# Shaping a minibinder for a DUF3224 domain-containing protein

The target is a DUF3224 domain-containing protein from Candidatus Nitrosocosmicus arcticus: MVLGDLAFEETGKFAGIRALPDGKVEATYQGTGKLFGTDYSSIYTGVATPHGGTLIAEFHGICTTKDGGSIGVWAHGRGRPTGSGLKASWRGGVIWQASSPKFARLNSVPGVWEFDVDEGGNFHLKVWEWK

The starting design is a helical minibinder of 93 residues: GADKLSPDQKWEFDMLVGFLAQQFVDFLEQRLKERPDDAEARSLLAALRQLRAAGAPAAELFRALRRIYEAFGDAMSPRTQEDYDQVRDFYNQ

Backbone model:
Amino acid sequence: MVLGDLAFEETGKFAGIRALPDGKVEATYQGTGKLFGTDYSSIYTGVATPHGGTLIAEFHGICTTKDGGSIGVWAHGRGRPTGSGLKASWRGGVIWQASSPKFARLNSVPGVWEFDVDEGGNFHLKVWEWK
Amino acid sequence: GADKLSPDQKWEFDMLVGFLAQQFVDFLEQRLKERPDDAEARSLLAALRQLRAAGAPAAELFRALRRIYEAFGDAMSPRTQEDYDQVRDFYNQ
Repeated sequence: MVLGDLAFEETGKFAGIRALPDGKVEATYQGTGKLFGTDYSSIYTGVATPHGGTLIAEFHGICTTKDGGSIGVWAHGRGRPTGSGLKASWRGGVIWQASSPKFARLNSVPGVWEFDVDEGGNFHLKVWEWK
Repeated sequence: GADKLSPDQKWEFDMLVGFLAQQFVDFLEQRLKERPDDAEARSLLAALRQLRAAGAPAAELFRALRRIYEAFGDAMSPRTQEDYDQVRDFYNQ
């Protein structure tokens, strides 16, 4: 398997975090980045669940491009704590729903991503198309 | 205390404390921009930063946050106050 183009590169912060029953954590986070060179902002909500020394998560989001387009995001991943606090390394997959023709290519393929977060919730995200 | 937490509860507590600590750093930094001569805010921020840099256990970090909250909690946003209450309740289980 060969990864395709780097589509999204994003930085941001966790904006909220709540404990849920059964050791789960709900988080919201926001970012800004570039999608194939176009600036965008994003919001996400997700739930992380501990699973035998690692973490699993599902999250949904919306990216809004500077030209007014909207891209829905539905993602899943695995995380490993790498230090104190929120510090962790996450990897996973994503599917998109792009509303505009400019980014409709995202509707035909899934993506894979790397998401690294520091102890206080500052993160860096990279997403590649998986062709 | 925190020593009695299951591995899942300990992970959860670590995350909650980590996020709350960042919110408190952000609050104290903003306060010092507005009131540069607030020695109490400066001292508490320095102590919090030192504990984070040292990788202090979450329980110890929370106790530092508690001292900050005793001094400044009334000036924090309602959201930050709710976040503090959540972590305090977890700590006191």

The site lies mostly on the target's strands, where Phe14, Ile17, Val25, Pro50 and Leu55 offer nonpolar surface. Target loops add Gly23, Gly85, Leu86 and the acidic Glu119. All structures and outcomes here come from computation, with nothing measured. Each round applies binder mutations to the best design so far.

## The middle of helix 1

What happens when p.Glu12Asp and p.Met15Thr shorten two side chains on helix 1? Predicted affinity is much lower, and the binder cannot be placed reliably. Originally, binder Glu12 rests against target Ala19, Gly23 and Val25, while binder Met15 covers target Ile17, Val25 and Leu86. Short, polar replacements probably cover this surface poorly.

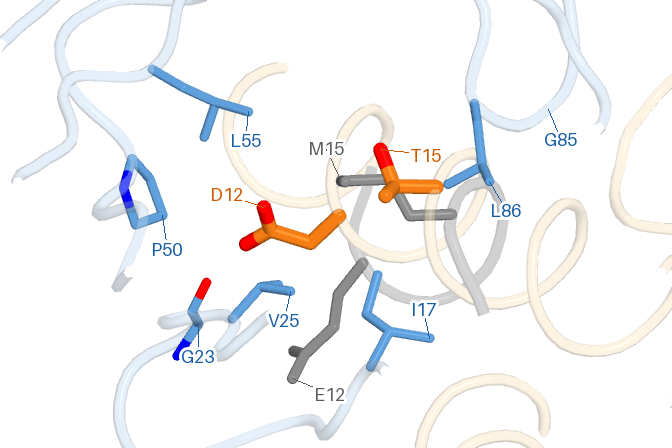
Binder p.Glu12Asp and p.Met15Thr near target Ile17, Gly23, Val25 and Leu86, with old side chains gray, new ones orange and target residues blue. Only one of the repeated predictions is pictured each time, with dashes for its possible hydrogen bonds; the discussion ignores those that don't recur across predictions.

How does p.Glu12Asp fare alongside p.Phe19Leu? This variant is predicted to bind far more weakly, with no dependable pose. The ring of binder Phe19 spans target Phe14, Ala15, Gly16, Ile17 and Leu86. Leucine may be too small for that patch, although the shortened residue 12 could also be responsible.

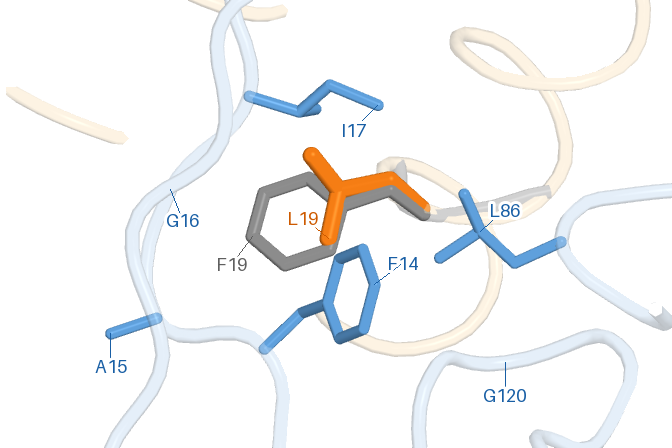
Binder p.Phe19Leu, laid onto the earlier pose, near target Phe14, Gly16 and Ile17.

What about p.Phe19Met with p.Arg79Gln on helix 4? Together they are predicted to destabilize the complex greatly, leaving its arrangement uncertain. Binder Arg79 has no lasting target contact, so suspicion falls on the exchange of a flat, rigid ring for flexible methionine.

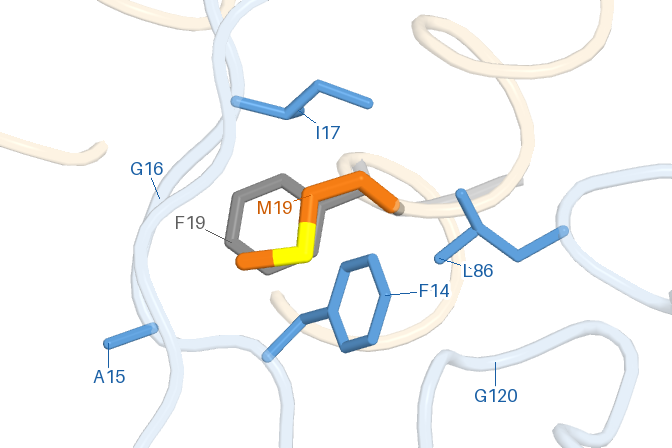
Binder p.Phe19Met beside target Phe14, Ile17 and Leu86.

Do the branched side chains of p.Met15Ile and p.Phe19Val suit the binder? Predicted affinity falls sharply, and no trustworthy pose emerges. Both original residues touch target Ile17 and Leu86. Their replacements remain nonpolar, but branching near the backbone gives less reach and tends to suit helices less well.

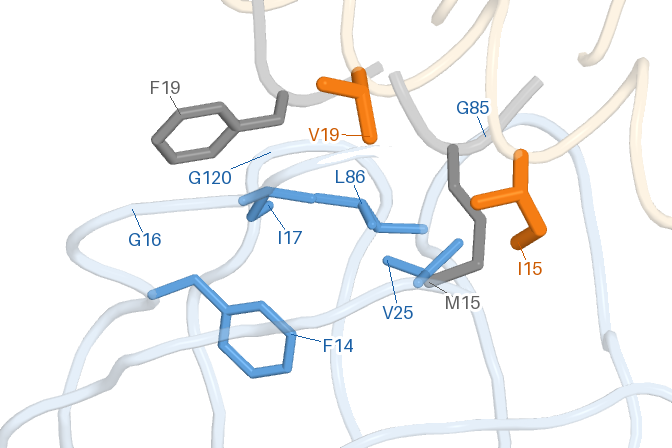
Binder p.Met15Ile and p.Phe19Val near target Phe14, Ile17, Val25 and Leu86.

## The early turns of helix 1 and the supporting helices

What follows from p.Asp8Ala and p.Ala21Gly, both on helix 1? Predicted affinity is higher, and both mutations are carried forward. Binder Asp8 lies against target Pro50, whereas the alanine only grazes target Gly23; binder position 21 has no steady contact either way. Binder Trp11 gains target Thr49, and binder Glu12 trades contact with target Ala19 for a hydrogen bond to the target's Lys24 backbone. Removing a charge beside nonpolar surface may let the helix settle better.

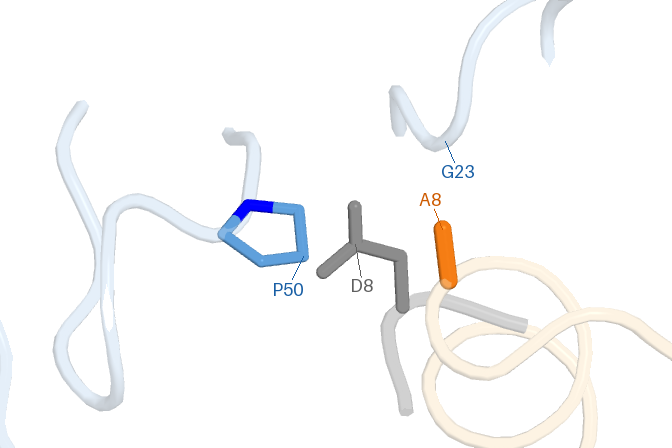
Binder p.Asp8Ala with target Gly23 and Pro50.

How does the design respond to p.Glu12Leu plus p.Arg52Asp on helix 2? It is predicted to bind much more weakly and has no reliable placement. Leucine's side chain cannot hydrogen-bond to target Lys24. Binder Arg52 forms a salt bridge with target Glu119, which aspartate would be expected to repel.

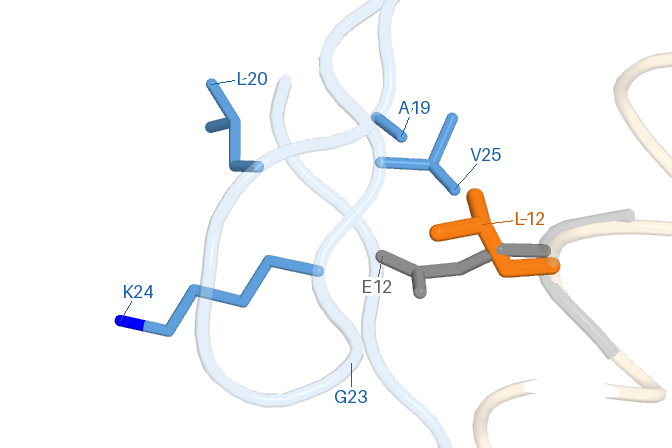
Binder p.Glu12Leu, laid onto the earlier pose, near target Gly23, Lys24 and Val25.

What if p.Leu16Tyr enlarges a helix 1 residue while p.Gln86Ser shrinks one on helix 4? The pair is predicted to destabilize the complex severely, and the pose is unresolved. Binder Leu16 leans on target Ile17, and binder Gln86 hydrogen-bonds to the backbone of target Ile17 and Ala19. Tyrosine may crowd this strand, while serine may fall short of it.

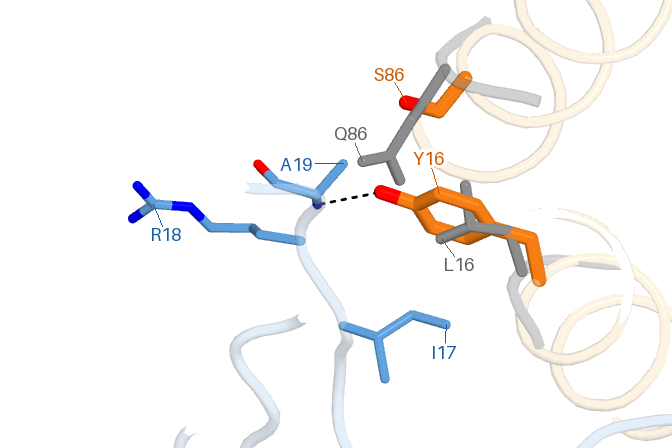
Binder p.Leu16Tyr and p.Gln86Ser beside target Ile17, Arg18 and Ala19.

Where do p.Glu12Gln and p.Met15Ala lead? The variant is predicted to bind far more tightly and becomes the best design so far. Binder Gln12 keeps the contacts with target Gly23, Lys24 and Val25 and adds a hydrogen bond to the target's Leu20 backbone. Unlike glutamate, its amide can donate as well as accept hydrogen bonds, which plausibly suits exposed backbone. Binder Ala15 gives up methionine's packing and merely brushes target Ile17, Gly85 and Leu86, so it may help the fit or simply be tolerated.

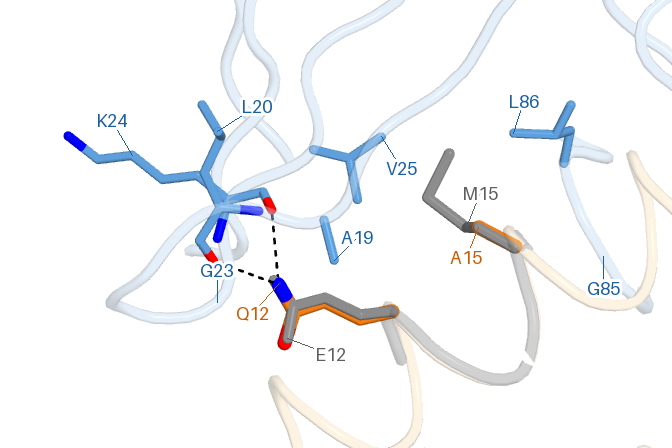
Binder p.Glu12Gln and p.Met15Ala near target Leu20, Lys24, Val25 and Leu86.

What comes of combining p.Ala8Met with p.Phe19Leu? Predicted affinity is lower, so neither stays. Binder Met8 sits more fully against target Gly23 and Pro50, and binder Trp11 and Ala15 gain contacts with target Gly85. However, binder Leu19 retains only target Gly16 and Ile17, and the salt bridge to target Glu119 disappears. These losses seem to outweigh the gains.

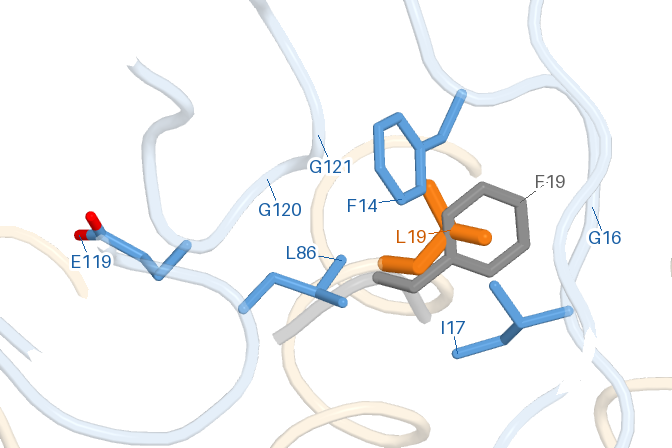
Binder p.Phe19Leu among target Phe14, Gly16, Ile17 and Leu86.

## Around the target's loops

What effect do p.Gly18Gln and p.Arg52Gln have? They are predicted to destabilize the complex substantially. Binder Gly18 skims target Gly85, Glu119 and Gly120, while glutamine there meets only Gly85. Neutral binder Gln52 loses the salt bridge to target Glu119 and finds no other steady partner. Lost charge pairing, added bulk near the loops, or both could be the cause.

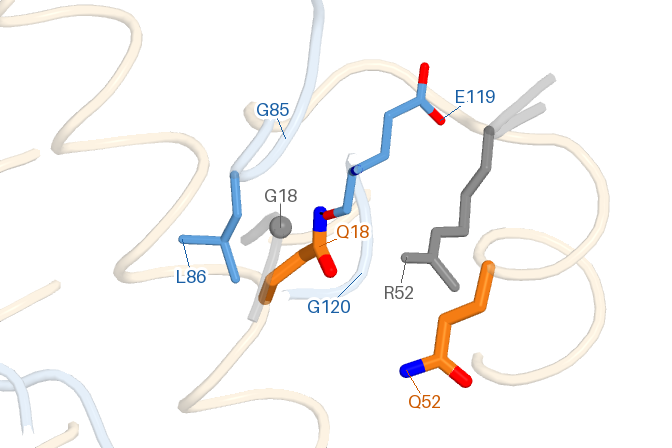
Binder p.Gly18Gln and p.Arg52Gln with target Gly85, Glu119 and Gly120.

Does anything change with p.Asp14Ser on helix 1 and p.Glu40Asp on helix 2? These mutations are predicted to stabilize the complex, and both are kept. Binder Ser14 hydrogen-bonds to the backbone of target Gly85, just as aspartate does. Binder position 40 makes no steady contact before or after, and binder Trp11 loses target Ala48. The contacts do not explain the improvement.

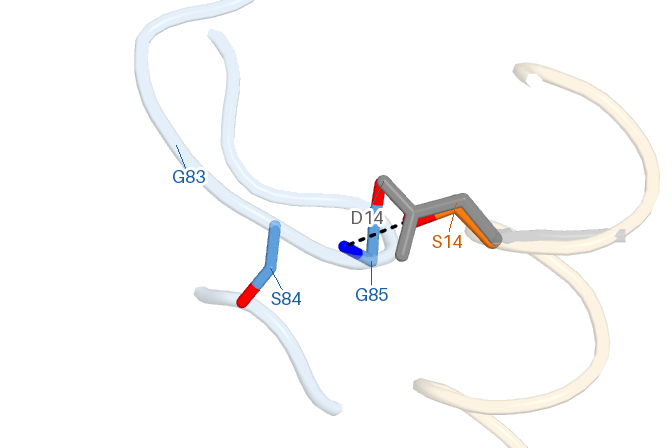
Binder p.Asp14Ser beside target Gly83, Ser84 and Gly85.

How do p.Trp11Tyr and p.Gly18Asn play out on helix 1? Predicted affinity is far lower. Binder Trp11 lies across target Val25, Pro50 and Leu55. In a shifted pose, tyrosine keeps target Leu55, reaches Pro81, Leu86 and Ala88, and hydrogen-bonds to the Leu86 backbone. Binder Asn18 has no steady partner, and binder Gln12 loses its bonds to target Leu20 and Lys24. The new contacts apparently cannot make up for the displaced ones.

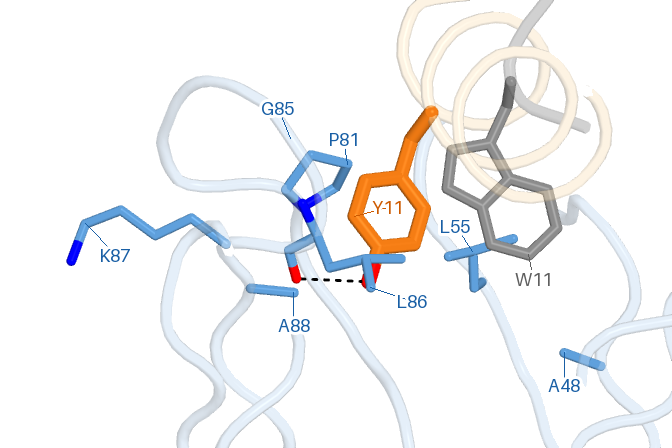
Binder p.Trp11Tyr near target Leu55, Pro81, Leu86 and Ala88.

What do p.Gly55Asp in a loop and p.Phe90Leu on helix 4 bring? Predicted affinity is essentially unchanged, and neither is adopted. Binder Asp55 turns a glancing contact with target Ser84 into a hydrogen bond, and binder Gln86 gains target Arg18. Either residue at binder position 90 only grazes target Ala19. A peripheral hydrogen bond may add little because water competes for it.

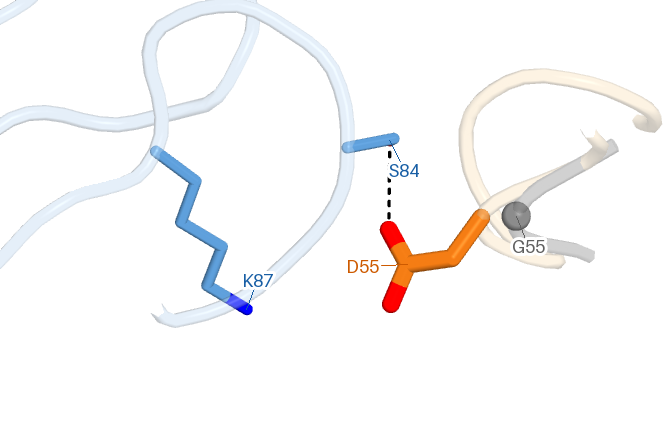
Binder p.Gly55Asp with target Ser84 and Lys87.

## The surface around target Ile17

What if p.Ala15Met restores methionine, accompanied by p.Arg52Gln? The design is predicted to bind more weakly. Binder Ala15 now rests on target Leu86; methionine adds target Ile17, and binder Trp11 gains target Ala48 and Thr49. Meanwhile, binder Phe19 loses target Leu86, binder Ala8 loses target Pro50, and the salt bridge to target Glu119 fades to a faint touch. The missing charge could account for the decline, so methionine's own effect is unclear.

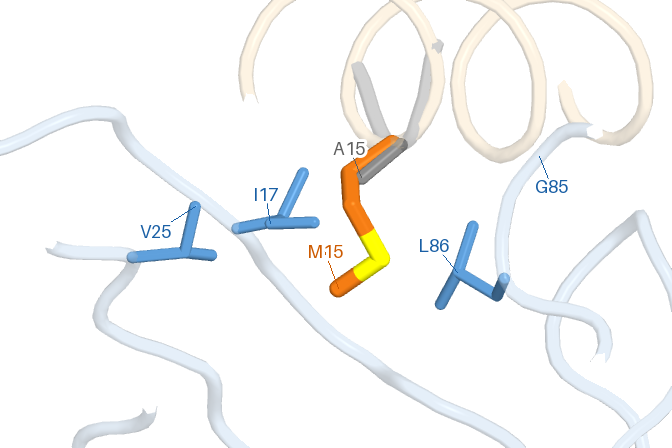
Binder p.Ala15Met near target Ile17, Val25 and Leu86.

How do p.Phe19Leu and the charge-preserving p.Arg52Lys compare with the best design so far? Their predicted affinity is much lower. Binder Leu19 holds target Phe14, Gly16 and Ile17 but loses target Ala15 and Leu86. Binder Lys52 fails to maintain the salt bridge, suggesting that arginine's reach and forked tip matter along with its charge.

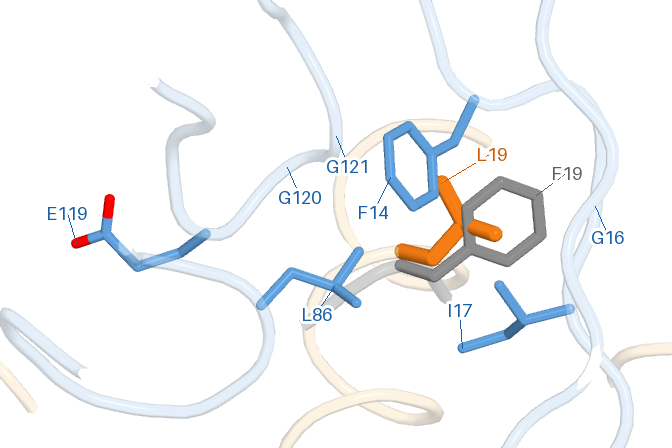
Binder p.Phe19Leu with target Phe14, Gly16, Ile17 and Leu86.

What do two methionines, p.Gln12Met and p.Phe19Met, do? They are predicted to make binding far weaker. Binder Met12 still covers target Ala19, Gly23 and Val25 but lacks the hydrogen bonds to target Leu20 and Lys24. Binder Met19 loses target Phe14 and Ala15. Methionine seems to fill space without replacing either the amide's bonding or the ring's breadth.

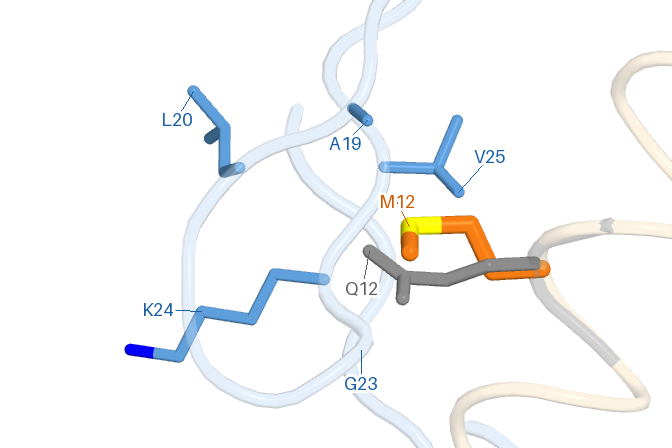
Binder p.Gln12Met beside target Leu20, Gly23, Lys24 and Val25.

What results from pairing p.Leu16Val with the larger ring of p.Phe19Trp? Predicted affinity is lower, and both are set aside. Binder Val16 still touches target Ile17. Binder Trp19 keeps target Gly16, Ile17 and Leu86 but loses target Phe14 and Ala15, so shape may matter more than size here.

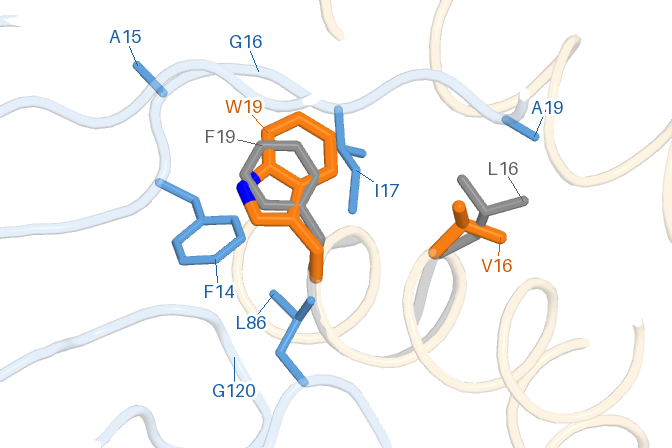
Binder p.Leu16Val and p.Phe19Trp near target Phe14, Ala15, Ile17 and Leu86.

## The whole interface

The best design overall carries p.Asp8Ala, p.Glu12Gln, p.Asp14Ser, p.Met15Ala, p.Ala21Gly and p.Glu40Asp. Its interface is modelled with confidence, and it is predicted to bind far more tightly than the starting design.

Its sequence is: GADKLSPAQKWQFSALVGFLGQQFVDFLEQRLKERPDDADARSLLAALRQLRAAGAPAAELFRALRRIYEAFGDAMSPRTQEDYDQVRDFYNQ

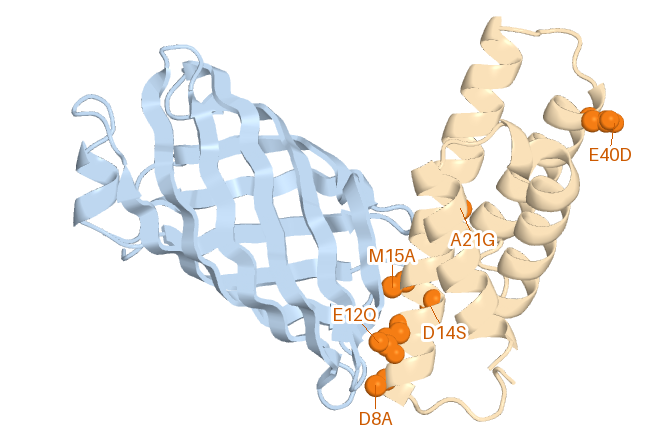
The final complex, with the target pale blue, the binder pale orange and side chains that differ from the start as orange spheres.

Because every round pairs two mutations, the preferences of single positions remain inferences. The predictions favor a helix with two aromatic anchors: binder Trp11 on target Val25, Pro50 and Leu55, and binder Phe19 across target Phe14 to Ile17 and Leu86. Between them, nonpolar binder Leu16 covers target Ile17. Small residues at binder positions 8, 15 and 18 accompany the best predicted fit.

The favored polar contacts mostly address the target's backbone: binder Gln12 bonds to target Leu20 and Lys24, binder Ser14 to target Gly85, and binder Gln86 to target Ile17 and Ala19. Binder Arg52 supplies a long, positive partner for target Glu119.

On the binder, the predictions argue against replacing Phe19 or Arg52, even with similar residues, and against a short or nonpolar side chain at position 12. They also disfavor gaining contacts at the edges at the cost of those that hold helix 1 in place.